# Reading an antibody interface on a sawfly protein

The target is ejaculatory bulb-specific protein 3-like from sawflies (Tenthredinoidea), possibly just one domain of it.

Target sequence: MKWYSASILIALIAAVVADQKTYTDKWDNLDVTPIFRNSRLFLNYKECILGKRVTGCPQEAVELKRVIPEALSTRCAKCSDKQKDKMKDILEKICAEQPESFKEFLDRFDPTGEHRVAYEDKFGKLKGNC

The binder is an antibody Fv, its heavy (HC) and light (LC) chains each numbered sequentially.

Starting design: VH: QVQLLESGAELARPGASVKLSCKASGYTFRSYFMQWVRQRPGQGLEWIGAIILLRGTTRYSQKFKGKATLTADTSSSTASMQLSSLASEDSAVYYCARGLGHIDYWGQGTSVTVSS VL: DIQMTQSPSSLSASLGGKVTITCKANQDIREHVAWYQHKPGKGPRLLIYYSYLLQSGISSRFSGSGSGRDYSFSISNLEPEDAATYYCLQYLSKHSTFGGGTKLEIK

The target site spans helical residues between P69 and S73, D107 and F109, and E114 and D121, plus loop residues R75, P111 and T112. All structures, and all judgments of whether binding rises, falls or holds, are computed rather than measured. Each round modifies the best design so far, called the reference.

## Round 1: LC E31->N

LC E31, in CDR-L1, forms a salt bridge with target R108. For LC E31->N, the predicted consequence is that binding worsens sharply. No reliable pose emerges, and the substitution is dropped. Neutral asparagine probably cannot replace the charge pairing.

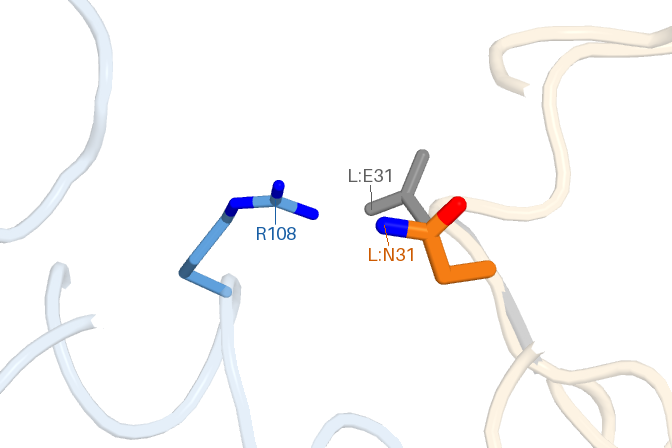
LC E31->N, laid onto the earlier design's pose near R108, with the old side chain gray, the new one orange and target residues blue. Only one of the repeated predictions is pictured each time, with dashes for its possible hydrogen bonds; the text counts only contacts that most of the models share.

## Round 2: LC R30->L

LC R30, also in CDR-L1, rests against target R108. The predicted direction of binding for LC R30->L is upward, making this the reference. Leucine keeps that contact, although HC L100 loses target R75. It plausibly suits the arginine's aliphatic stem while removing repulsion between positive charges.

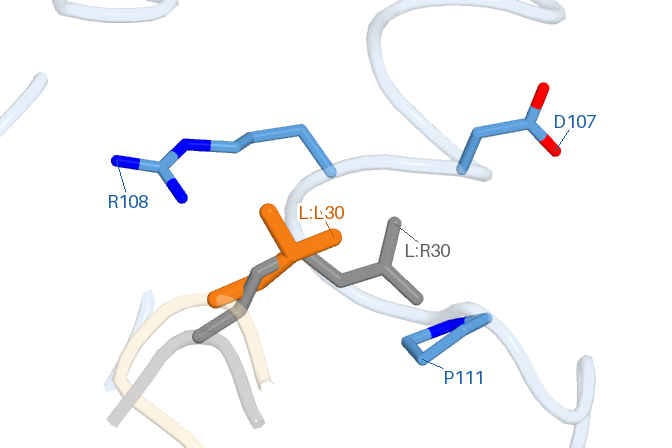
LC R30->L with target D107, R108 and P111.

## Round 3: HC L54->W + HC R59->N

In CDR-H2, L54 touches target V117 and D121, while R59 pairs with target E114. With both substitutions installed, the design is expected to be a far inferior binder and is discarded. HC W54 keeps only V117, HC N59 has no stable partner, and LC H32 loses target F109. The missing salt bridge or tryptophan's bulk could be responsible.

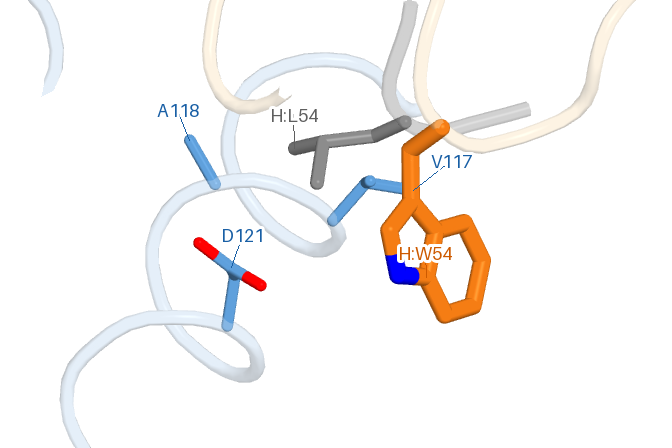
HC L54->W with target V117, A118 and D121.

## Round 4: LC H32->N

LC H32, in CDR-L1, lies against target F109 and P111. LC H32->N appears in the model to impair binding severely, so histidine stays. Asparagine holds neither contact, and HC adjustments around target R75 do not compensate. This nonpolar patch probably needs the ring's broad face.

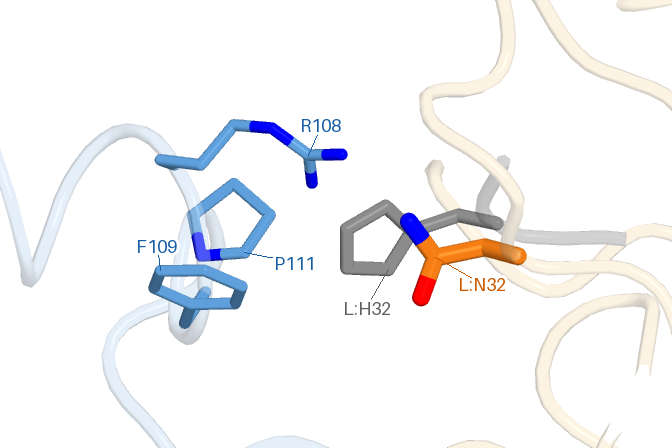
LC H32->N with target R108, F109 and P111.

## Round 5: LC Y50->M

LC Y50, in CDR-L2, sits on target P69. Under LC Y50->M, predicted binding worsens greatly, and the reference stands. Methionine still reaches P69 and new contacts appear elsewhere, though LC H32 loses target F109. The contacts explain this poorly, but a flat ring may fit proline better than a flexible chain does.

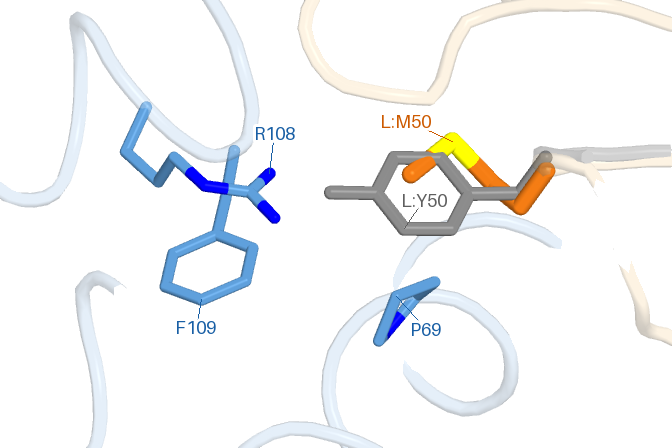
LC Y50->M with target P69, R108 and F109.

## Round 6: LC E31->N

This substitution returns, now beside LC L30, with E31 still paired to target R108. The computed direction is steeply downward, so glutamate stays. Again no trustworthy pose forms, suggesting that the salt bridge matters with either neighbor.

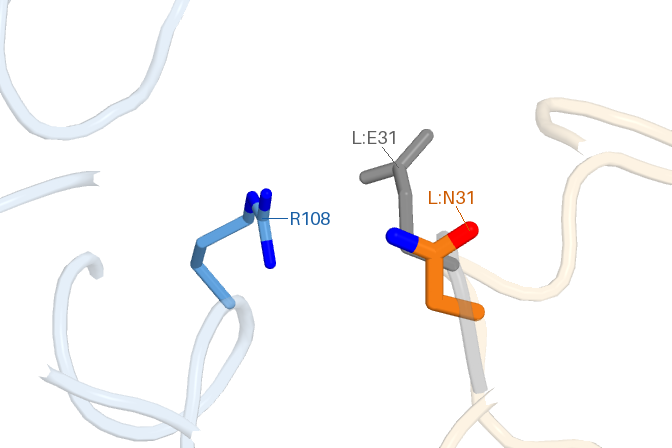
LC E31->N with target R108.

## Round 7: HC F33->W + LC Y50->E

HC F33, in CDR-H1, leans on target E114, and LC Y50 covers target P69. With these substitutions in place, the model predicts a much poorer binder, which is set aside. Without a dependable pose, neither the larger ring nor the added charge can be singled out.

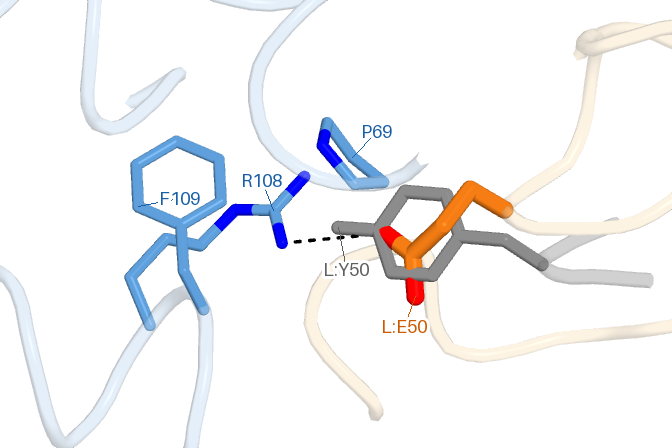
LC Y50->E with target P69, R108 and F109.

## Round 8: LC L92->Y

LC L92, in CDR-L3, contacts target P111. LC L92->Y appears to improve predicted binding and joins the reference. Tyrosine keeps P111, and HC L100 regains target R75. Aromatic faces often stack well on proline, which may explain the gain.

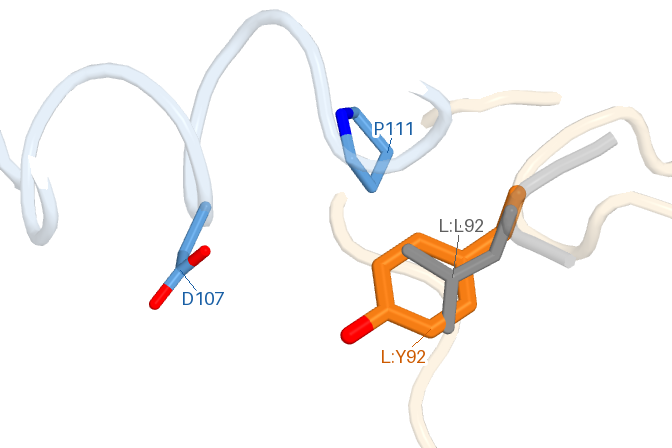
LC L92->Y with target D107 and P111.

## Round 9: HC I52->Y + HC L54->V

In CDR-H2, I52 has no lasting target contact, while L54 touches target V117 and D121. The predicted consequence is that binding improves, and both substitutions carry forward. HC Y52 lies against V117 and D121 and hydrogen-bonds to the latter, HC V54 keeps only D121, and HC Y32 gains target R75. The smaller valine may make room for tyrosine, but neither substitution is tested alone.

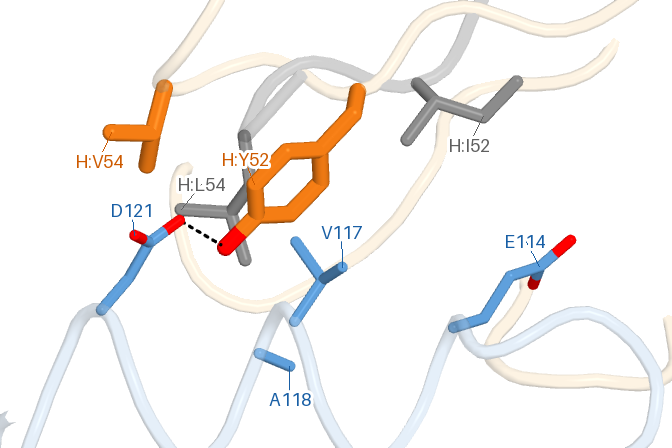
HC I52->Y + HC L54->V with target E114, V117, A118 and D121.

## Round 10: HC V54->G

HC V54 rests on target D121. For HC V54->G, computed binding shows no clear movement, so valine remains. Glycine only grazes D121, suggesting that this side chain contributes little once HC Y52 is present.

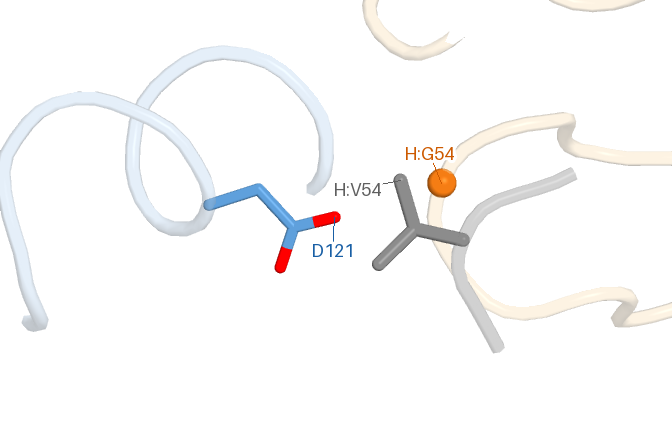
HC V54->G with target D121.

## Round 11: LC Y50->E

LC Y50, still on target P69, now becomes glutamate on its own. With LC Y50->E installed, the design is predicted to be an inferior binder and is not kept. Glutamate touches P69 and forms a salt bridge with target R108, whose backbone gains a hydrogen bond from LC H32. However, H32 loses target F109 and LC L53 loses target E70. As with methionine, new contacts seem unable to replace the ring.

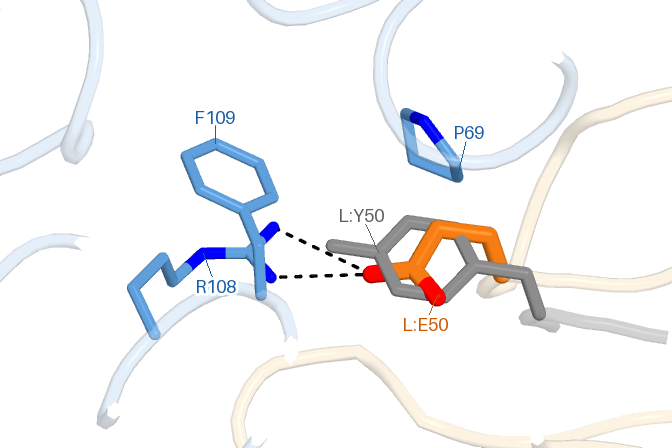
LC Y50->E with target P69, R108 and F109.

## Round 12: HC T57->I + HC H102->V

HC T57, in CDR-H2, has no consistent target partner, and HC H102, in CDR-H3, just brushes target S73. The pair appears to have little effect on modelled binding, leaving the reference unchanged. I57 skims target V117 and V102 skims S73, so both are probably peripheral.

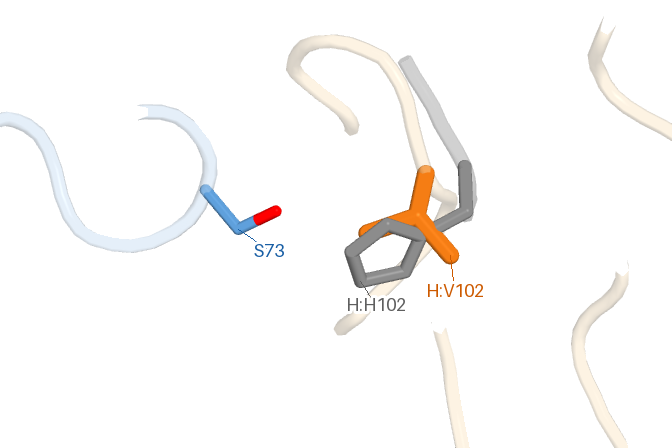
HC H102->V with target S73.

## Round 13: LC S93->R

LC S93, in CDR-L3, lightly touches target T112. With LC S93->R, the prediction is that binding worsens, so serine stays. Arginine only grazes target P111 and T112, while packing is lost between LC K94 and T112, HC R59 and target E114, and HC L100 and target A118. The long, charged side chain may unsettle these contacts.

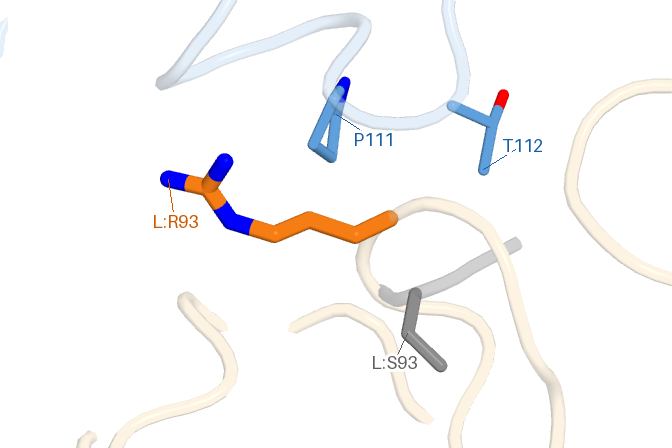
LC S93->R with target P111 and T112.

## Round 14: HC H102->T

HC H102 makes only glancing contact with target S73. Predicted binding for HC H102->T stays about level, and histidine is retained. Threonine has no steady target contact, again suggesting a tolerant position.

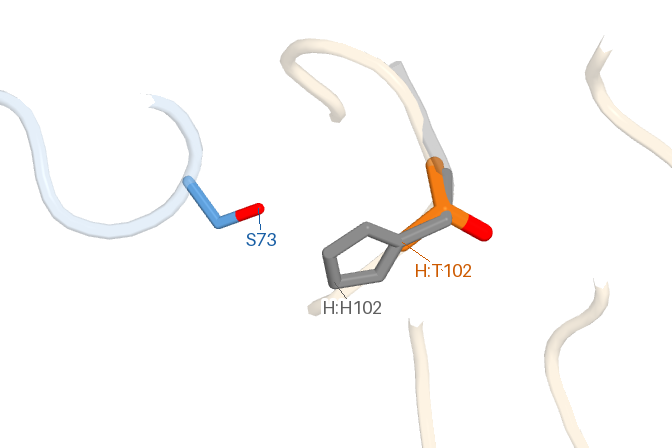
HC H102->T with target S73.

## What the target wants

The best design is the reference from round 9, carrying HC I52->Y + HC L54->V + LC R30->L + LC L92->Y. Its interface is confidently modelled, and it is predicted to bind far better than the start.

Final design: VH: QVQLLESGAELARPGASVKLSCKASGYTFRSYFMQWVRQRPGQGLEWIGAIYLVRGTTRYSQKFKGKATLTADTSSSTASMQLSSLASEDSAVYYCARGLGHIDYWGQGTSVTVSS VL: DIQMTQSPSSLSASLGGKVTITCKANQDILEHVAWYQHKPGKGPRLLIYYSYLLQSGISSRFSGSGSGRDYSFSISNLEPEDAATYYCLQYYSKHSTFGGGTKLEIK

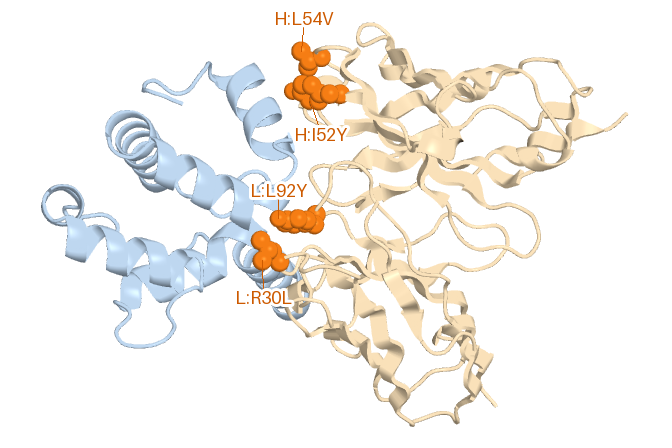
The whole final complex, with the target pale blue, the binder pale orange and side chains that differ from the start as orange spheres.

Around target R108, the predictions favor an acidic LC 31 beside a nonpolar LC 30. They also favor rings against the target's prolines: LC Y50 on P69, LC Y92 on P111, and LC H32 across F109 and P111.

At target V117 and D121, they favor HC Y52 together with a small residue at HC 54. Target E114 is held by HC F33, the HC R59 salt bridge and the HC G101 backbone, with HC L100 packing alongside. These look worth preserving, although none is changed in isolation.

HC 57 and 102 appear tolerant but yield no predicted gain. The predictions argue against neutralizing LC E31, giving up the rings at LC 32 or 50, placing arginine at LC 93, or combining HC W54 with N59.